# Mutants of a minibinder against an HTH arsR-type domain-containing protein

The target is a bacterial HTH arsR-type domain-containing protein.

Target sequence: MHLITVKLEEVFQALADRTRIRIMRLLVDTGEEICLCELVDSLQELQYKLSRHLKTLRQAGLLTTIKDGRWLYHRLVTGSPTMGPLSDLIRSVPDEDDVFSGDLARFRERICLREDGRCRVGIQTSDLATGAR

Starting binder, the first reference: QSKKKERMLRIMEKLKERLKQKLPPEDQEQYEKDANQMIKEIEEIDEDDDEFIDEDFILELFANSISSMGDFEYDEVEEIVKEVIAEENQ

Here is the predicted structure of the unmutated complex.
Amino acid sequence: MHLITVKLEEVFQALADRTRIRIMRLLVDTGEEICLCELVDSLQELQYKLSRHLKTLRQAGLLTTIKDGRWLYHRLVTGSPTMGPLSDLIRSVPDEDDVFSGDLARFRERICLREDGRCRVGIQTSDLATGAR
Amino acid sequence: QSKKKERMLRIMEKLKERLKQKLPPEDQEQYEKDANQMIKEIEEIDEDDDEFIDEDFILELFANSISSMGDFEYDEVEEIVKEVIAEENQ
């Protein structure tokens, strides 16, 4: 299998978005493989917007996916010489207004819903799942 | 532009119906409400900014939508998505 070389400018373009930085920070801080529904509950963003952001990050070579049962998990690409330094950069971003802390706190609550370490339930934030309370 | 979005919306409507029929009757109404809201959100996306709406995007959204209500493997949803797309391409 060939690794597709992604140009560094494409990586920076993919990271030039506040929500995509929040996604990367959560993945870097937790070391977890994360489902779309868990990101919705953690970041409190619309499902389709997060799915679009995840696609951008995957196309830039920053994320990969793992199918496991009913769920698709997203994780940081490993084995790239640029991912280590990039992760260090993401960790260094100041947490203005506790945005990253908030994302992480909600993720820690959400991950408790896993069974045997895997996703079991869909989006729990009713406003974002159904458009109603 | 608008033709691609219209095509994707037709695919999503067919996919909604196909997946709904595989759920127990007691779950179908809630699933349809959730799916209709999701499709409405996609329909409201600016046509200048809708290039990301493709097979993989639709698959992830619908797989995530139905996973809480039914016992579908991700690969099963993927097969249904491919079937619906094949029908639309005729």
């Amino acid at each position: 299998m060939h690794l597709i070389t992604v140009k560094l400018e494409e990586v920076f373009q993919a990271l030039a978005d506040r929500t995509r930085i929040r996604i990367m920070r959560l993945l870097v801080d937790t070391g977890e493989e994360i489902c779309l529904c868990e990101l919705v509950d953690s970041l409190q963003e619309l499902q389709y917007k997060l799915s679009r952001h995840l696609k951008t990050l995957r196309q830039a070579g920053l994320l990969t996916t793992i199918k496991d049962g009913r769920w698709l998990y997203h994780r940081l690409v490993t084995g790239s010489p640029t991912m280590g330094p990039l992760s260090d950069l993401i960790r260094s971003v100041p947490d203005e207004d506790d945005v990253f802390s908030g994302d992480l706190a909600r993720f820690r609550e959400r991950i408790c819903l896993r069974e045997d370490g895997r996703c079991r339930v869909g989006i729990q934030t009713s406003d974002l799942a159904t458009g109603a309370r | 532009q608008s033709k691609k979005k219209e095509r994707m919306l037709r695919i999503m409507e067919k996919l909604k119906e196909r997946l709904k029929q595989k759920l127990p009757p007691e779950d179908q109404e809630q699933y349809e409400k959730d799916a209709n809201q999701m499709i409405k959100e996609i329909e409201e996306i600016d046509e200048d900014d809708d290039e990301f709406i493709d097979e993989d995007f639709i698959l992830e959204l619908f797989a995530n939508s139905i996973s809480s209500m039914g016992d579908f493997e991700y690969d099963e949803v993927e097969e249904i998505v491919k079937e619906v797309i094949a029908e639309e391409n005729q």

All structures here are predicted, and every outcome is computed from their interfaces rather than measured.

## 1. Mutant E41->L + N64->I

With E41->L + N64->I, the modelled interface deteriorates sharply. In the reference, binder E41 in helix 2 lies against target Y48, while binder N64 in helix 3 rests on target L36 and hydrogen-bonds to target Q47. Isoleucine cannot form that bond, which may matter, but the mutant has no reliable placement in which to check.

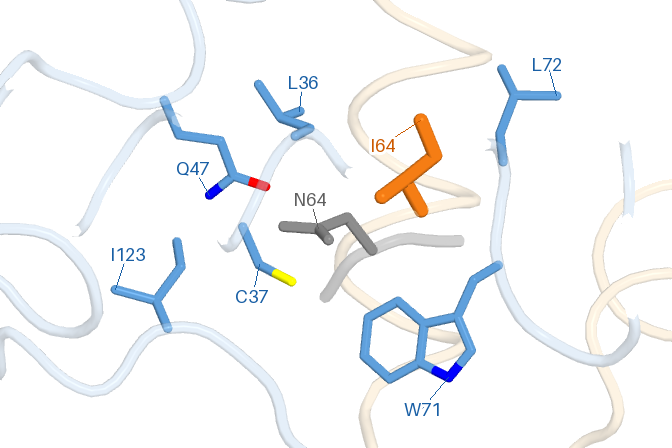
N64->I laid onto the reference pose near target L36 and Q47, with the old side chain gray, the new one orange and target residues blue. These views use one predicted model apiece and draw its polar contacts as dashes; the description keeps to bonds found in a majority of the models.

## 2. Mutant D54->I + N64->D

D54->I + N64->D makes the modelled interface deteriorate severely, leaving the binding mode uncertain. Isoleucine cannot keep the salt bridge from binder loop residue D54 to target K55. Aspartate preserves the shape of binder N64 but replaces its hydrogen-bond donor with a negative charge. Either change could be responsible.

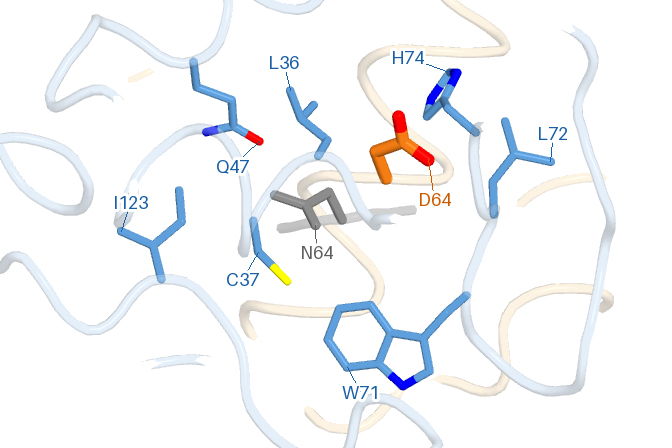
N64->D laid onto the reference pose near target L36, Q47 and H74.

## 3. Mutant F57->Q + S67->D

F57->Q + S67->D leaves the modelled interface about as good as before, so the reference stays. The pose shifts: binder position 57, in helix 3, trades target Y48 and S51 for R52, and loop position 67 trades target R70 and W71 for a hydrogen bond to the G122 backbone. Binder E41 and I42 leave target Y48, but binder E51 gains a salt bridge to target R52. Gains and losses appear to balance.

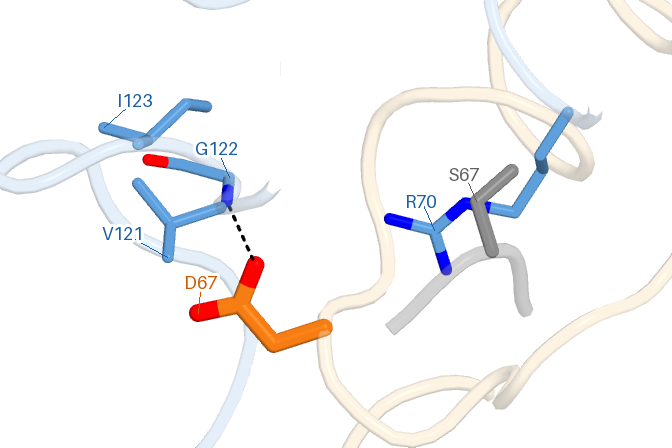
S67->D near target R70, V121 and G122, with the old binder laid onto the new pose.

## 4. Mutant E60->I + E78->Q

Under E60->I + E78->Q, the modelled interface deteriorates greatly, and no dependable pose emerges. Binder E60 in helix 3 contacts target L36, hydrogen-bonds to S51 and H74, and pairs with R58. Binder E78 in helix 4 pairs with target K67. Short, branched isoleucine plausibly suits the polar surroundings of position 60 poorly, although both charges disappear together.

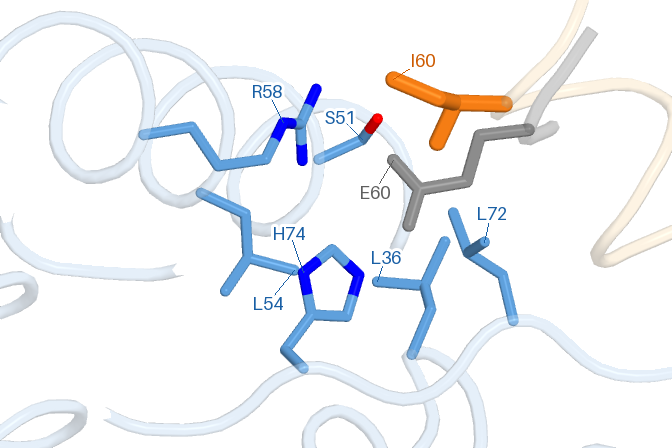
E60->I laid onto the reference pose near target S51, R58 and H74.

## 5. Mutant F52->Q + F57->Y

The mutant F52->Q + F57->Y shows a large deterioration of the modelled interface. Binder loop residue F52 lies against target R52 and hydrogen-bonds through its backbone to target K55, whereas glutamine only grazes them. Binder Y57 keeps target Y48 and S51, adding R52 and a hydrogen bond to the Y48 backbone. Losing the ring at 52 seems the likelier cost, though it is not isolated.

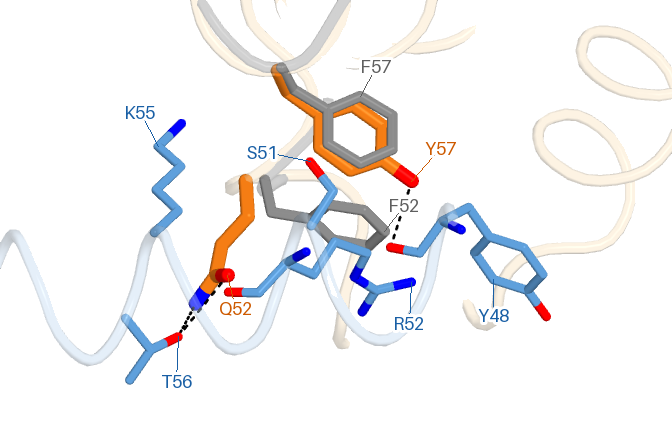
F57->Y and F52->Q with target Y48, S51, R52 and K55.

## 6. Mutant E60->R + N64->D

With E60->R + N64->D, the modelled interface deteriorates heavily. The binder adopts another pose, in which its R60 has no lasting partner and its D64 forms a salt bridge with target K55 instead of meeting L36 and Q47. The new bridge apparently cannot compensate for the original helix 3 contacts.

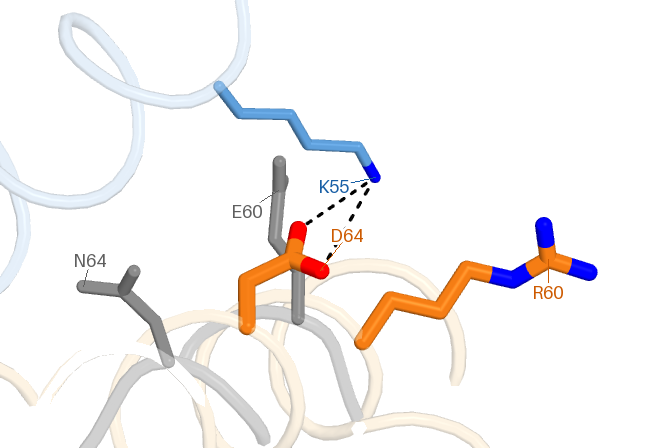
N64->D and E60->R with target K55, the old binder laid onto the new pose.

## 7. Mutant D27->E + E73->L

D27->E + E73->L improves the modelled interface, and this mutant becomes the reference. Binder position 27, in helix 2, makes no persistent target contact in either form. Loop position 73 stays against target G69, where leucine may sit more comfortably than a carboxylate, since glycine offers no opposite charge. Binder E60 also exchanges target L36 for L72. These modest changes do not establish which mutation helps.

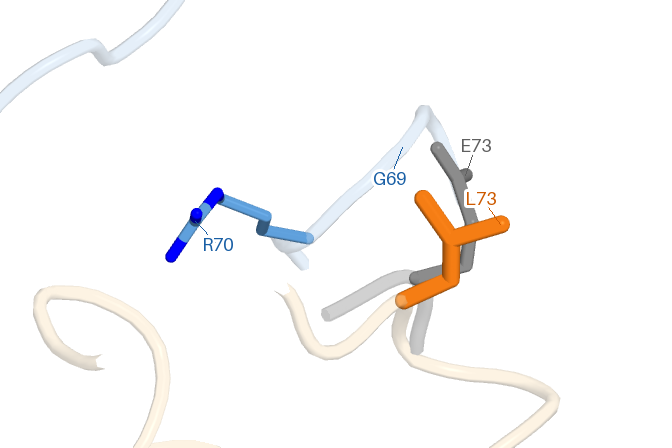
E73->L beside target G69 and R70.

## 8. Mutant Q37->A + N64->H

For Q37->A + N64->H, the modelled interface deteriorates. Binder Q37 in helix 2 has no stable contact in this reference, and alanine merely brushes target T130 and G131. Binder N64 here contacts target L36, and histidine adds C37 and W71, while binder D71 loses a salt bridge to target R70. The ring touches more of the target but may fit less well.

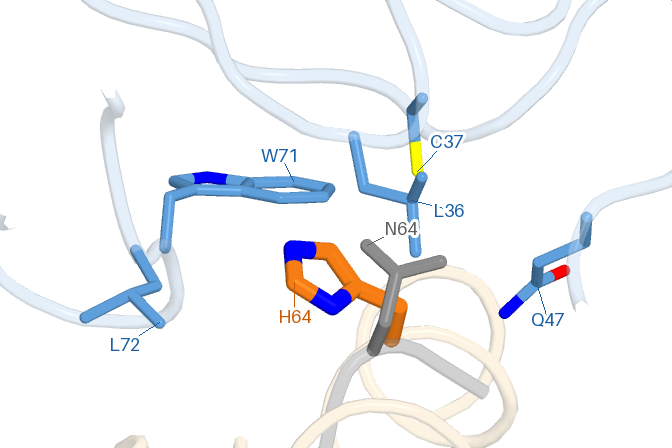
N64->H among target L36, C37, Q47 and W71.

## 9. Mutant D49->E + N64->Q

The modelled interface deteriorates markedly with D49->E + N64->Q. Each mutation lengthens a side chain by one methylene. Binder loop position 49 gives up its salt bridge to target R52, while binder Q64 remains against target L36. Binder E41 gains target G131, and binder E60 loses target L72. Length may matter even when the functional group is conserved.

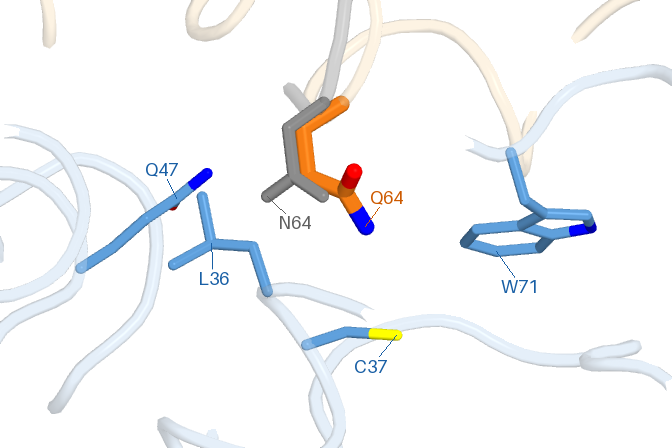
N64->Q near target L36, C37 and Q47.

## 10. Mutant E60->R + F72->V

With E60->R + F72->V, the modelled interface improves, and both mutations are carried forward. Binder R60 keeps target L72 and lies along target R58, replacing a salt bridge with neighbouring positive charges. Binder D56 now pairs with that arginine, possibly offsetting the repulsion. Binder loop position 72 only skims target R70 before and after, and binder D71 and E78 lose their bridges to target R70 and K67. The contacts explain the gain only partly, but it casts suspicion on N64->D in mutant 6.

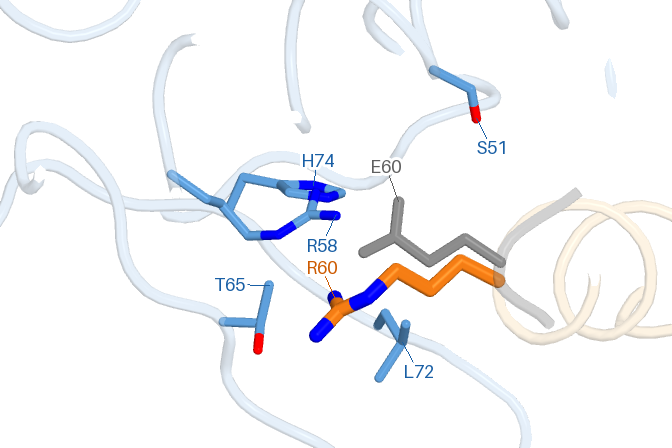
E60->R near target S51, R58 and L72.

## 11. Mutant E44->Q + N64->H

E44->Q + N64->H causes a steep deterioration of the modelled interface. Binder position 44, in helix 2, engages the target in neither form. In this reference binder N64 again hydrogen-bonds to target Q47; histidine loses that bond and lies against target L36 and L72. Binder D71 regains its bridge to target R70, but binder S68 leaves target W71. The larger ring probably disturbs the local fit.

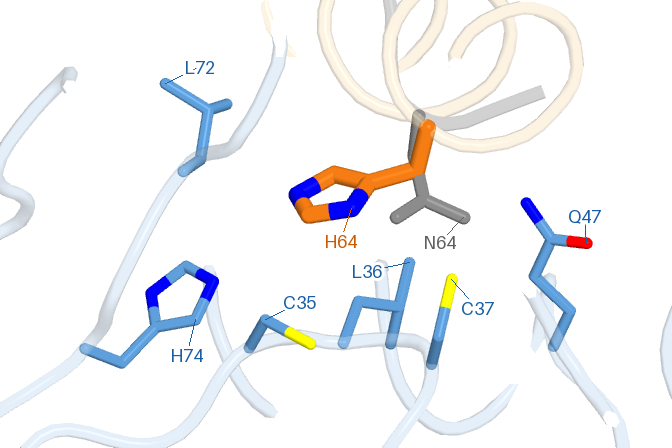
N64->H with target L36, Q47 and L72.

## 12. Mutant M38->L + N64->H

With M38->L + N64->H, the modelled interface deteriorates strongly, and the binder cannot be placed with confidence. Binder M38 in helix 2 only grazes target Q47, the hydrogen-bond partner of binder N64. Histidine at 64 is the recurring suspect, although leucine may contribute.

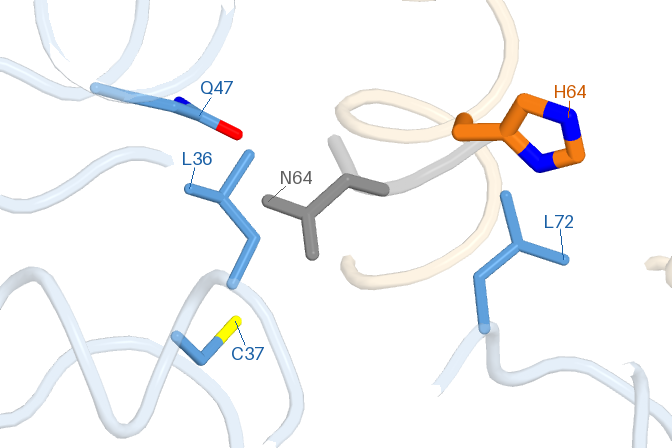
N64->H laid onto the reference pose near target L36 and Q47.

## 13. Mutant D49->E + N64->Q

Repeated on the current reference, D49->E + N64->Q again makes the modelled interface deteriorate sharply, now without a trustworthy pose. The longer side chains could disrupt the bridge from binder D49 to target R52, the bond from binder N64 to target Q47, or both.

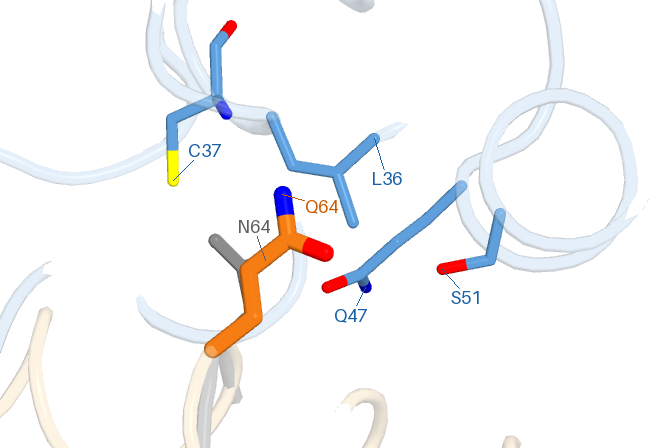
N64->Q laid onto the reference pose near target L36, Q47 and S51.

## 14. Mutant Q37->A + D49->E

Q37->A + D49->E leaves the modelled interface essentially unchanged in quality, and neither mutation is kept. Binder position 37 has no consistent target contact, and binder E49 again loses the bridge to target R52, which thus appears dispensable. This tolerance points to position 64 as the main cause in mutants 8, 9 and 13.

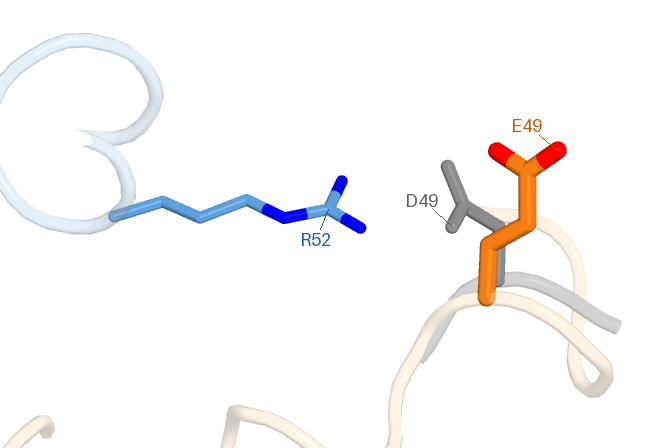
D49->E beside target R52.

## 15. Mutant R60->W + D71->W

The modelled interface deteriorates greatly under R60->W + D71->W. Binder W60 spreads across target S51, L54, K55, R58 and H74 and hydrogen-bonds to the S51 backbone, while binder loop position 71 remains marginal to target R70. Binder N64, S65 and E78 gain polar contacts, but binder D56 loses target R58, and binder L61 and N64 lose target Q47. The bulky indole may displace its neighbours from better arrangements.

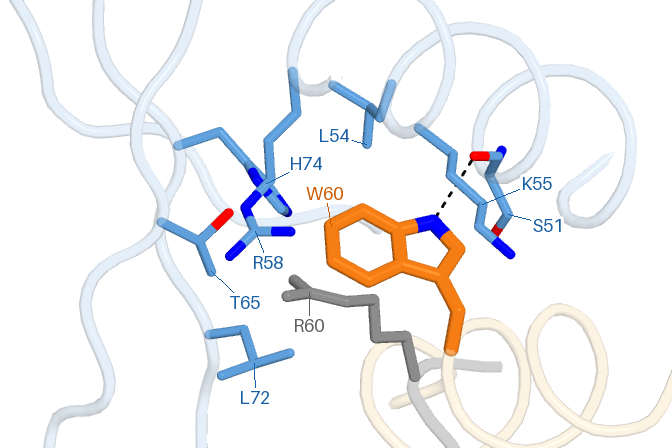
R60->W among target S51, L54, K55, R58 and H74.

## 16. Mutant M69->Y + Y74->L

With M69->Y + Y74->L, the modelled interface deteriorates. Binder loop position 69 moves its glancing contact from target R70 to T130 and G131. In helix 4, binder L74 keeps target K67, L72 and the backbone hydrogen bond to G69, and also reaches R70 and W71. However, the pose shifts and binder S68 loses target W71 and V121. The tyrosine at 74 may help position this region, although either mutation could cause the shift.

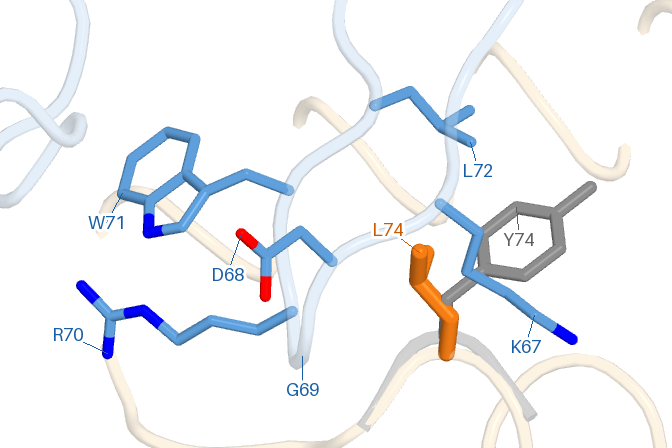
Y74->L with target K67, G69, R70, W71 and L72.

## 17. Mutant N64->L + D71->Y

N64->L + D71->Y brings a severe deterioration of the modelled interface, with no credible pose. Binder D71 hardly reaches target R70, so position 64 is the stronger suspect. Leucine resembles asparagine in shape and could cover target L36, but it cannot hydrogen-bond to target Q47.

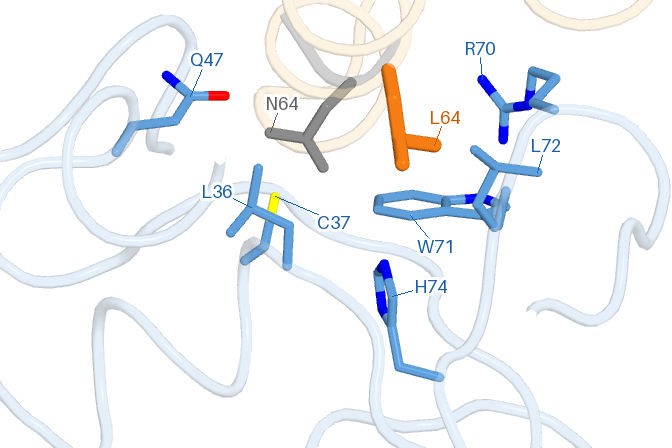
N64->L laid onto the reference pose near target L36, C37 and Q47.

## 18. Mutant R60->V + G70->Q

Given R60->V + G70->Q, the modelled interface deteriorates drastically, and the binder's position is unresolved. Valine probably lacks the reach of binder R60 toward target R58 and L72. Binder G70 hydrogen-bonds through its backbone to target R70, and a side chain might restrict the loop conformation this requires. The two effects cannot be separated.

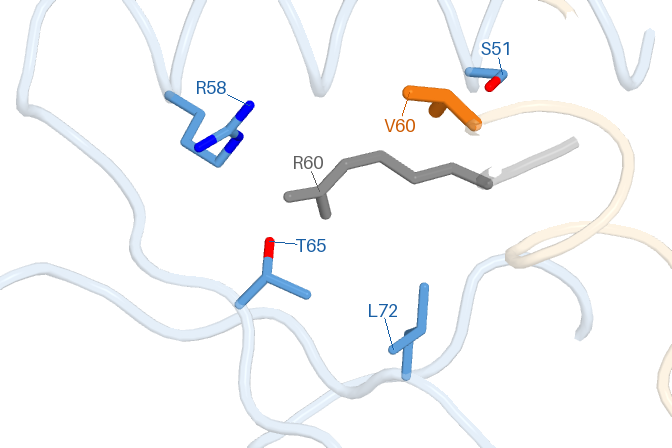
R60->V laid onto the reference pose near target R58 and L72.

## 19. Mutant E44->Q + D46->P

With E44->Q + D46->P, the modelled interface improves, and the mutant becomes the reference. Neither binder position holds a target contact before or after, so contacts do not explain the gain. Proline might stiffen the loop after helix 2, or removing two charges might ease repulsion in this acidic stretch. The result further implicates N64->H in mutant 11.

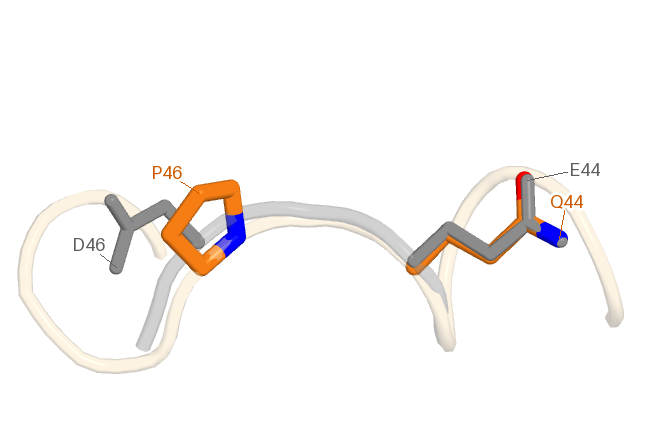
E44->Q and D46->P, with no target residue close enough to be drawn.

## The best design and what the target favors

Mutant 19 is the best design, carrying D27->E + E44->Q + D46->P + E60->R + F72->V + E73->L. Its modelled interface is confidently predicted and greatly improved over the start.

Final binder: QSKKKERMLRIMEKLKERLKQKLPPEEQEQYEKDANQMIKEIEQIPEDDDEFIDEDFILRLFANSISSMGDVLYDEVEEIVKEVIAEENQ

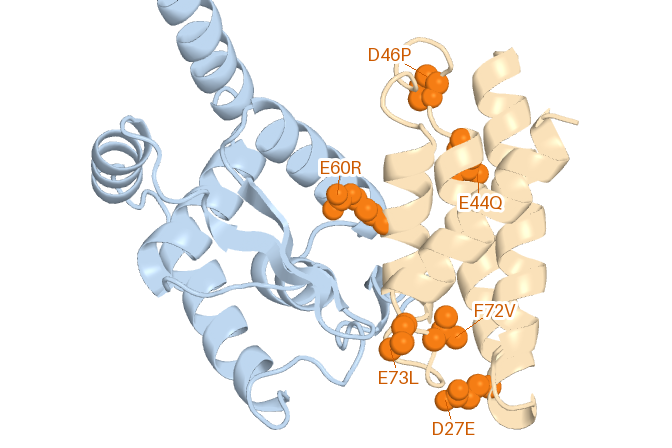
The final complex, with the target pale blue, the binder pale orange and side chains that differ from the start as orange spheres.

The predictions most consistently favor asparagine at binder position 64, against target L36 and Q47. Every mutant with a larger, acidic or hydrophobic residue there deteriorates, although each carries a second mutation. Binder position 60 appears to need a long, flexible, polar side chain: glutamate serves, as does arginine with binder D56 pairing with target R58, while mutants with isoleucine, valine or tryptophan fare badly.

In the favored model, binder E41, I42, I45 and L61 cover target Y48, the rings of binder F52 and F57 meet target R52, and binder aspartates 49, 54 and 75 pair with target R52, K55 and K67. Of these, F57 and D49 can be replaced in some combinations. Around target residues 67 to 72, the predictions favor small binder residues at 67, 68 and 70, leucine at 73 and tyrosine at 74, with backbone hydrogen bonds to target G69 and R70. They disfavor adding bulk at 60 or 64 merely to touch more surface, and they leave room for gains at positions that make no direct contact.